The target is a DUF192 domain-containing protein from Myxococcota, possibly a single domain of it: MASEAPPSAPPVAPGTCPKDPGGEGKLAHVRVGFPDARGTPSVDAELVTTSTQIERGLMYRMTMAEDAGMLFRLSERKEHTFWMHNTCLSLDMLFVEDDGLIVGVVERAAPLTDTIRSVGCPSKWVLEVNAGWARRHGVEPGQRLTIPSEARR

The starting design was a 71-residue minibinder: MNEIKDEKLLKYMKMQVEIFIKATGKNEEMIKLEKKFLKAAKKKDAMKALRIYEKMLKIYQEYVKEKEKKQ

The site comprised the target's helical residues I54 to R56, the loop that follows them, a longer stretch from K78 to T87, and a loop carrying D114, I116 and S118, with strand residues such as L74 and E128 alongside. The binder laid its N-terminal loop along target T81 to W83, making backbone hydrogen bonds. Its first and third helices gathered around target I116, while binder D6 and R51 formed salt bridges with target K78 and E79. All structures and outcomes here come from a structural model and are plausible but untested predictions.

The first mutant combined L9→R in the first helix with L50→E in the third. Both leucines had rested on target I116, and L9 also on T81. The edits were predicted to render the binder less potent than the starting design. The model found no reliable placement for it, perhaps because charged groups are costly to bury against an isoleucine.

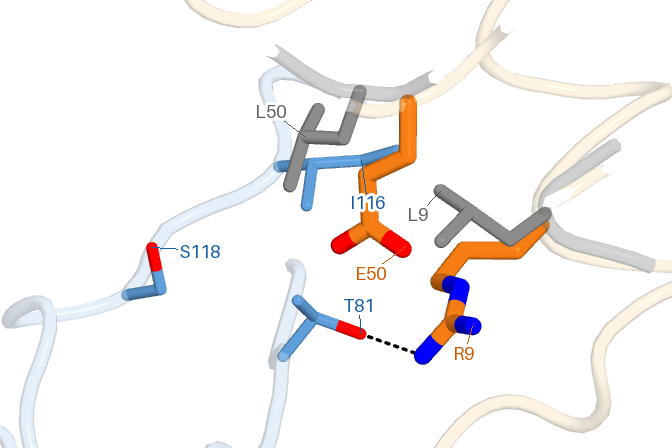
L9→R and L50→E near target T81, I116 and S118, with old side chains in gray, new ones in orange and target residues in blue. Dashes in these pictures mark polar contacts in a single prediction; the text follows the consensus of the predictions, so the two can differ.

The next mutant paired L9→M, at the contact with target T81 and I116, with R51→K, at the salt bridge to target E79. With these edits, the modelled complex was less stable, and its geometry was uncertain. Both preserve the general chemistry, so leucine's branched shape or arginine's broad charged tip may have mattered.

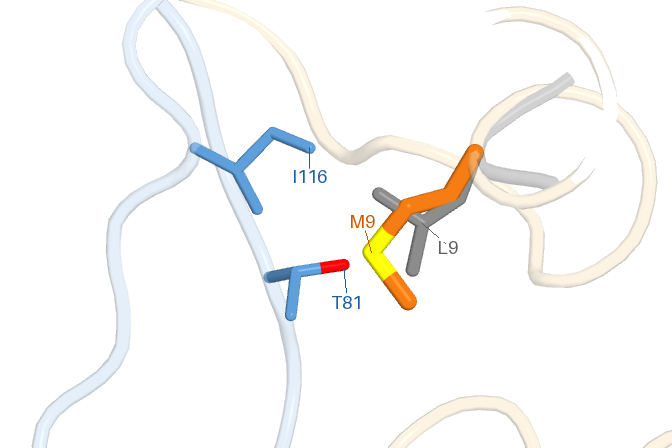
L9→M beside target T81 and I116.

E3→Q came with L9→P. In the N-terminal loop, E3 had touched target I54 and F82 and hydrogen-bonded to H80, while L9 lay on T81 and I116. Relative to the best design so far, this mutant was predicted to bind far worse. No dependable complex emerged. Proline lacks the backbone NH that a helix needs, making it the likelier cause, though it was not tested alone.

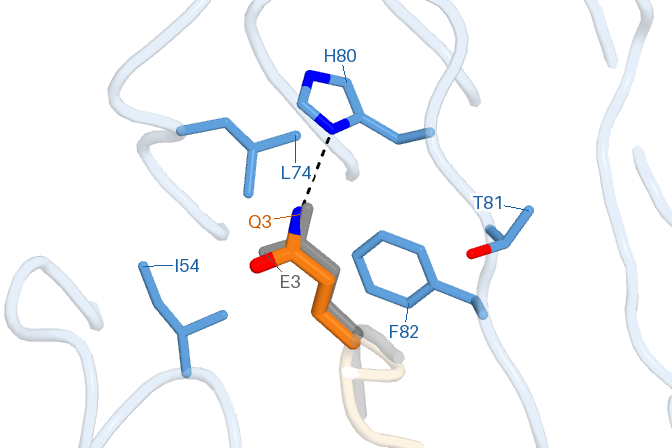
E3→Q among target I54, L74, H80, T81 and F82.

E3→L replaced the same glutamate next to target H80, and Y12→N replaced a first-helix ring lying against target W83, D114 and I116. Predicted engagement of the target waned, leaving no clear binding mode. Leucine cannot hydrogen-bond to H80, and a small polar asparagine would probably cover W83 and I116 poorly.

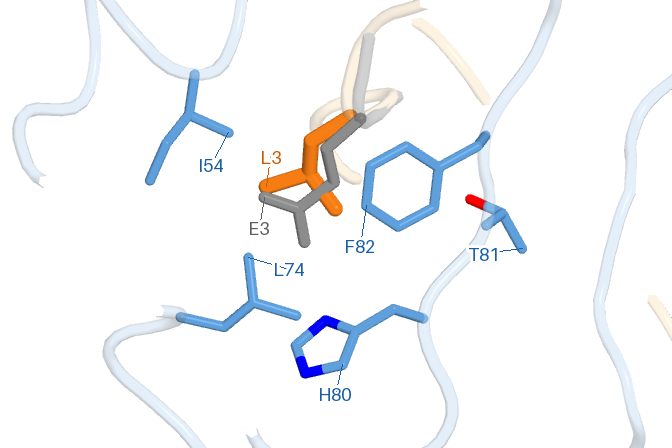
E3→L with target I54, L74, H80, T81 and F82.

Another mutant carried M1→D, N2→F and E3→Q. M1 had nestled among target F82, W83, M84, M93 and E128. N2 had hydrogen-bonded to target W83 and the backbone of H85, and E3 to H80. Together the edits were expected to make the binder less potent. Its position was unresolved, but aspartate might be repelled by target E128, and phenylalanine cannot make asparagine's side-chain hydrogen bonds.

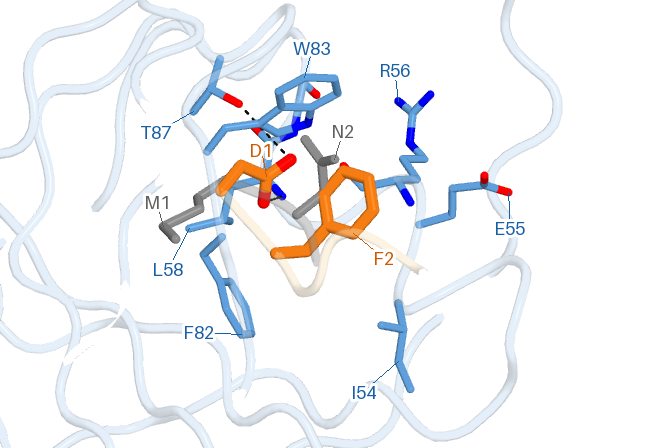
M1→D and N2→F near target I54, E55, R56, L58, M59, F82, W83 and T87.

I4→M was tried with K8→P. I4 had made backbone hydrogen bonds to target T81 and touched T81, F82, W83 and I116, whereas K8, in the first helix, only grazed W83. Once the binder acquired both, the computed complex was much less stable, with no trustworthy arrangement. Since K8 contributed little contact, a proline distorting the helix is a reasonable suspect, although methionine may also have fitted badly.

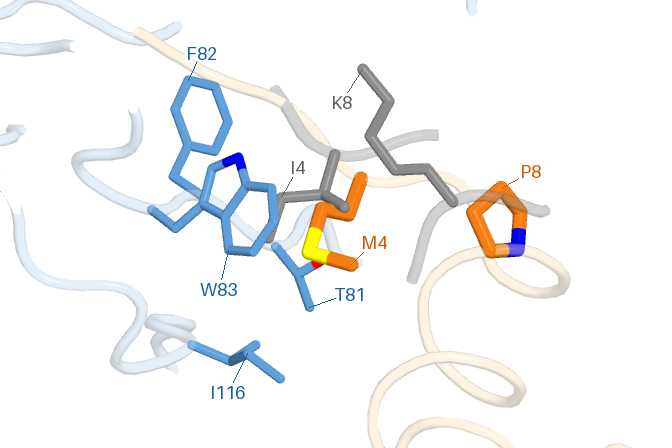
I4→M and K8→P beside target T81, F82, W83 and I116.

L9→F and R51→P altered the leucine on target T81 and I116 and the arginine paired with target E79. This mutant was expected to bind far worse than the best design so far. The model could not settle it on the target. Proline removes the salt bridge and may bend the third helix, and a ring may be too bulky at position 9.

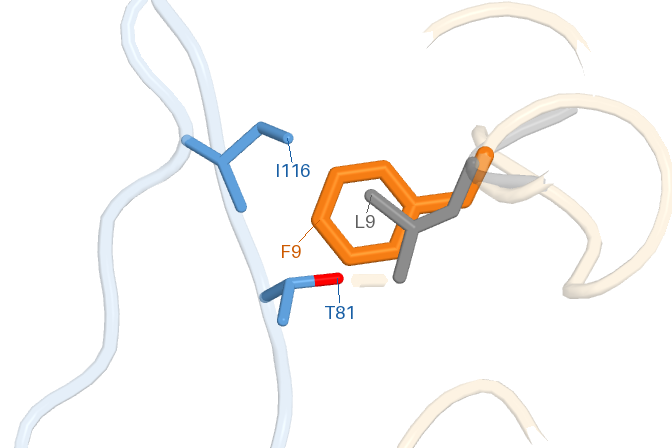
L9→F, laid onto the earlier design's pose, with target T81 and I116.

M1→K changed the residue tucked against target M84, M93 and E128, and I4→V shortened the one spanning target T81 to W83. Modelled engagement weakened, and no convincing placement remained. A long charged side chain may not suit the largely hydrophobic surroundings of position 1, and valine may reach W83 less well.

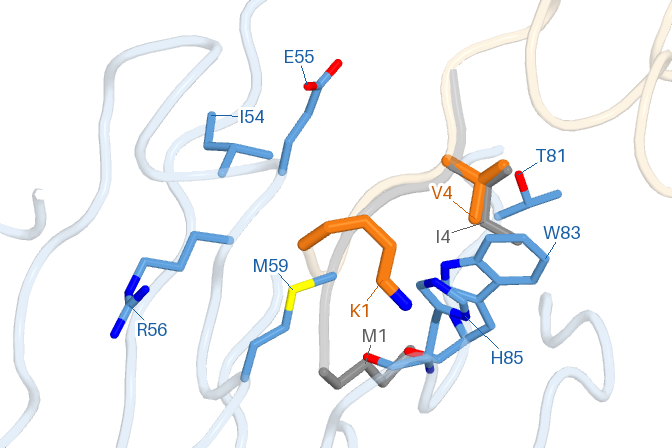
M1→K and I4→V, laid onto the earlier design's pose, near target I54, E55, R56, M59, T81, W83 and H85.

M13→F and L50→Y changed residues in the first and third helices that both touched target I116. They were predicted to leave the binder far less potent. The complex was poorly defined, possibly because the added rings crowded I116 or pushed the helices apart.

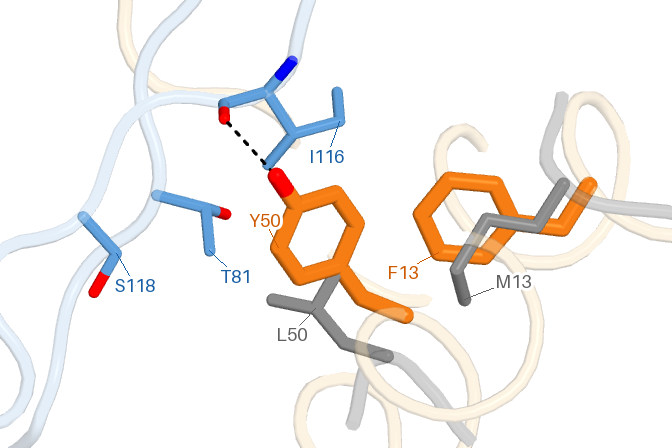
L50→Y and M13→F around target T81, I116 and S118.

M1→G was combined with I4→L. M1 had packed against target F82 to M84 and M93, with backbone hydrogen bonds to L58, T87 and E128, and I4 had lain across T81 to W83 and I116. With these edits the predicted complex was much more stable, and this became the best design so far.

G1 kept the backbone bonds to target L58 and E128 but lost the T87 bond and all of methionine's packing. L4 kept its bonds to T81 and packed on W83, while binder N2 lost contact with target M59. The shrinking contacts do not explain the gain. Glycine's flexibility, or leucine's branch lying farther from the backbone, may have let the loop sit with less strain.

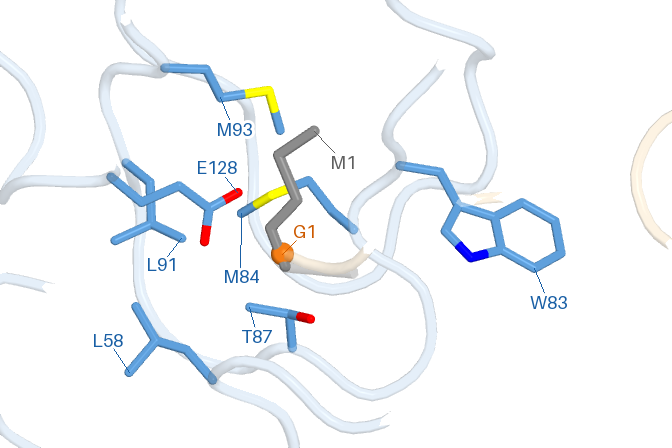
M1→G among target L58, W83, M84, T87, L91, M93 and E128.

On this new background came L4→I, L9→F and Y12→W. L4 had touched target W83, L9 had touched T81 and I116, and Y12 had lain on W83, D114 and I116, now with a hydrogen bond to the D114 backbone. The mutant was predicted to bind far worse than the best design so far, and had no reliable pose. Larger rings may have crowded I116, and restoring isoleucine may have undone part of the previous gain.

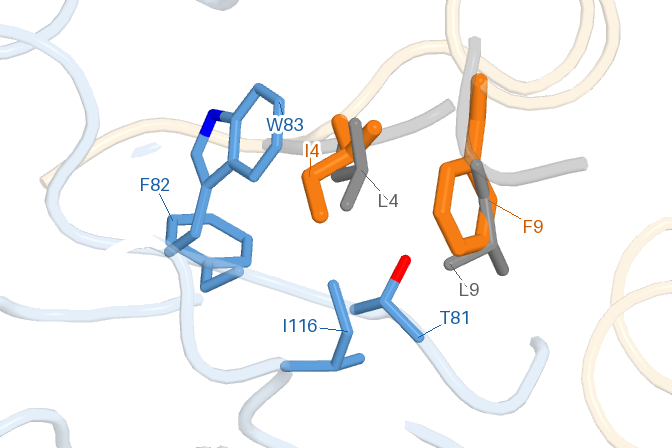
L4→I and L9→F with target T81, F82, W83 and I116.

E3→Y replaced the glutamate at target I54, H80 and F82, while Y12→F removed the hydroxyl from the ring beside target D114. Computed engagement intensified, and both edits were carried forward.

Y3 packed on target I54, L74, H80 and F82 and gained a backbone hydrogen bond to I54, although the bond to H80 went. F12 kept tyrosine's packing without its hydrogen bond. Binder N2 regained target M59 and bonded to T87, and L4 packed on T81. A ring filling the mostly hydrophobic recess at position 3 is the likeliest explanation, but the edits were not separated.

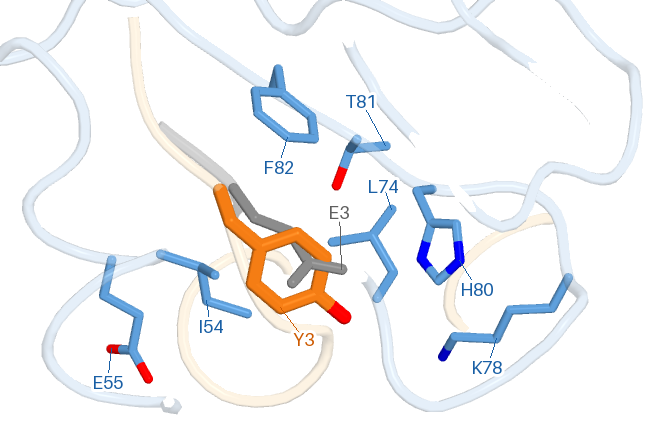
E3→Y among target I54, E55, L74, K78, H80, T81 and F82.

Y3→F, L9→V and F12→V each trimmed a side chain. Y3 had filled that recess, L9 had covered target T81 and I116, and F12 had covered W83, D114 and I116. The edits rendered the binder less potent in the model.

F3 no longer reached target H80, V9 only brushed its partners, and V12 lost D114. Binder M47 and L50 also lost target T81 and I116, respectively. Binder Q16 picked up target D114 and T115, and Y53 bonded to the I116 backbone, but these apparently did not make up for the looser packing.

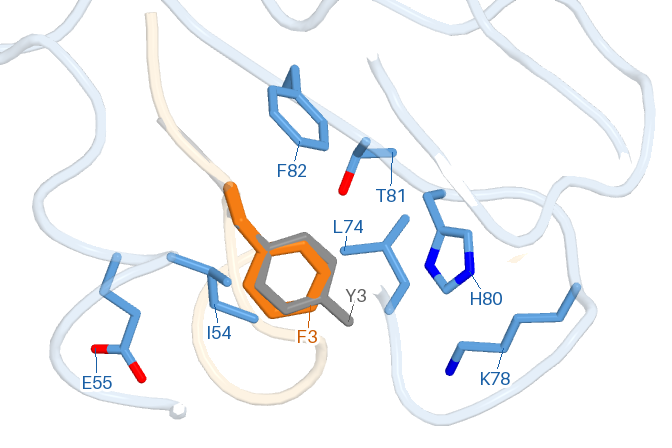
Y3→F with target I54, E55, L74, K78, H80, T81 and F82.

K5→P, F12→H and I21→V came next. K5, at the end of the N-terminal loop, had touched target E55 and now also formed a salt bridge with it. F12 lay on target W83, D114 and I116, and I21, in the first helix, had no steady contact. The predicted complex was about as stable as before, and the edits were not kept. P5 touched E55 without the salt bridge, H12 retained phenylalanine's partners, and V21 stayed clear. A more polar ring thus seemed tolerable at position 12, unless opposing effects cancelled.

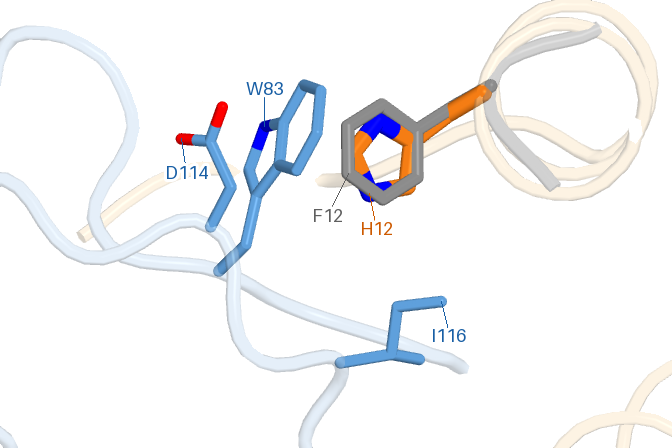
F12→H against target W83, D114 and I116.

K5→P was tried again at target E55, now with M13→T, which changed a contact with target I116, and T24→M, in a loop with no steady target contact. This mutant was predicted to bind better, and became the best design so far.

P5 again rested on E55, T13 scarcely reached I116, M24 made no lasting contact, and binder Y53 lost I116. These contacts do not account for the improvement. Proline may stiffen the approach to the first helix, but it brought no net gain in the previous mutant, so the other edits may have contributed.

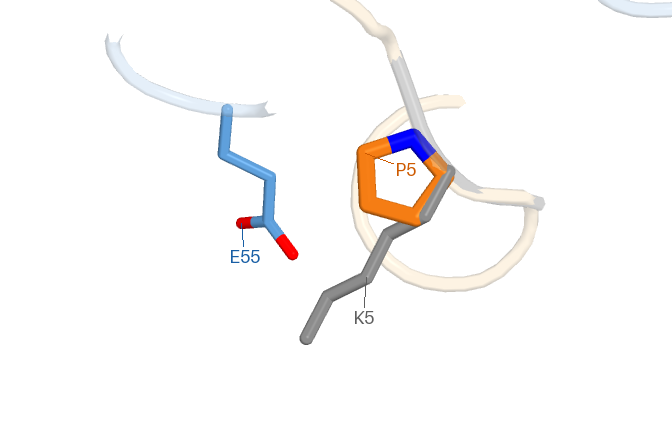
K5→P beside target E55.

L4→Y, L9→F and R51→E followed. Both leucines had packed on target T81 and I116, L4 also on W83, and R51 had paired with target E79 and hydrogen-bonded to S118. Predicted engagement fell sharply, with no credible placement. Glutamate would face a like charge in E79, and the rings may have overfilled the space around T81.

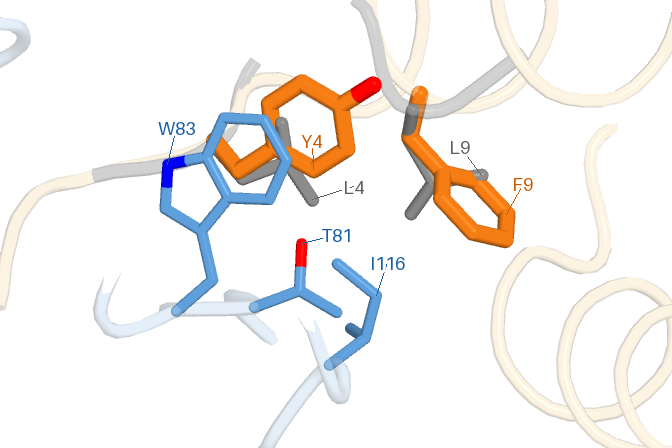
L4→Y and L9→F near target T81, W83 and I116.

L4→Q and F12→P changed residues that both lay against target W83 and I116. They were predicted to make the binder much less potent, and its pose was uncertain. Glutamine brings a polar amide to a hydrophobic contact, while proline removes the aromatic face and probably disrupts the first helix.

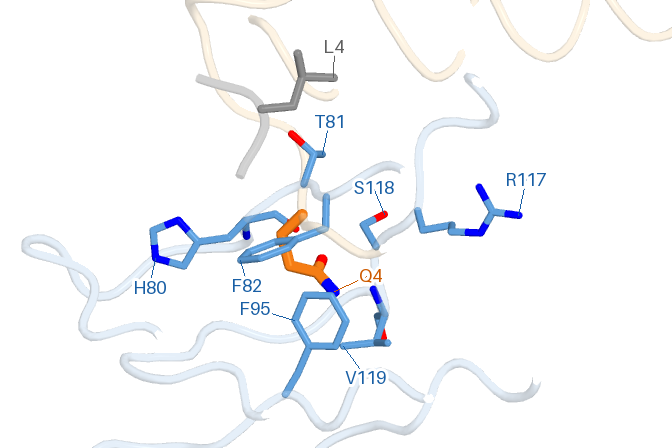
L4→Q, laid onto the earlier design's pose, with target H80, T81, F82, F95, R117, S118 and V119.

The best design overall carried M1→G, E3→Y, I4→L, K5→P, Y12→F, M13→T and T24→M. It was predicted to bind far better than the start, with a confidently modelled interface: GNYLPDEKLLKFTKMQVEIFIKAMGKNEEMIKLEKKFLKAAKKKDAMKALRIYEKMLKIYQEYVKEKEKKQ

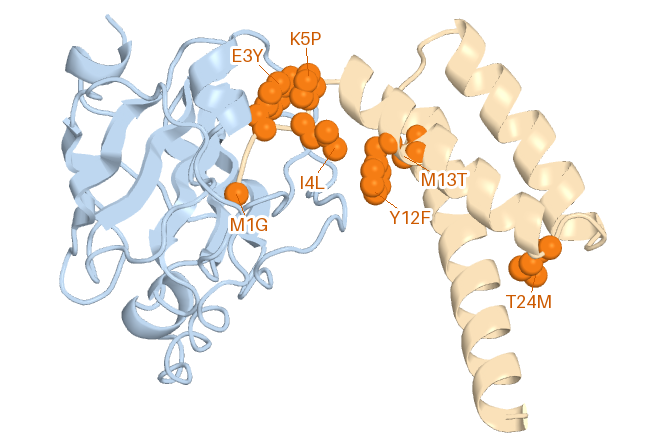
The final complex, with the target in pale blue, the binder in pale orange and side chains that differ from the start as orange spheres.

The predictions favor a binder whose N-terminal loop makes backbone hydrogen bonds to target I54, L58, T81, W83 and E128. In that loop they favor glycine at position 1, asparagine at 2 for its polar contacts, tyrosine at 3 against target I54, L74, H80 and F82, and leucine at 4 against W83. Proline is accepted at 5. On the helices they favor leucines at 9 and 50 and a modest ring such as phenylalanine at 12, all around target I116, with binder M47 on target E79 and T81. Binder D6, K8 and R51 supply charges complementary to target K78, E55 and E79.

The predictions argue against charges at positions 1, 9 and 50, added bulk around target I116, prolines within the helices and an acid facing target E79. Every mutant that replaced binder L9 or R51 was predicted to bind worse. Because edits always came in groups, each of these preferences remains an inference.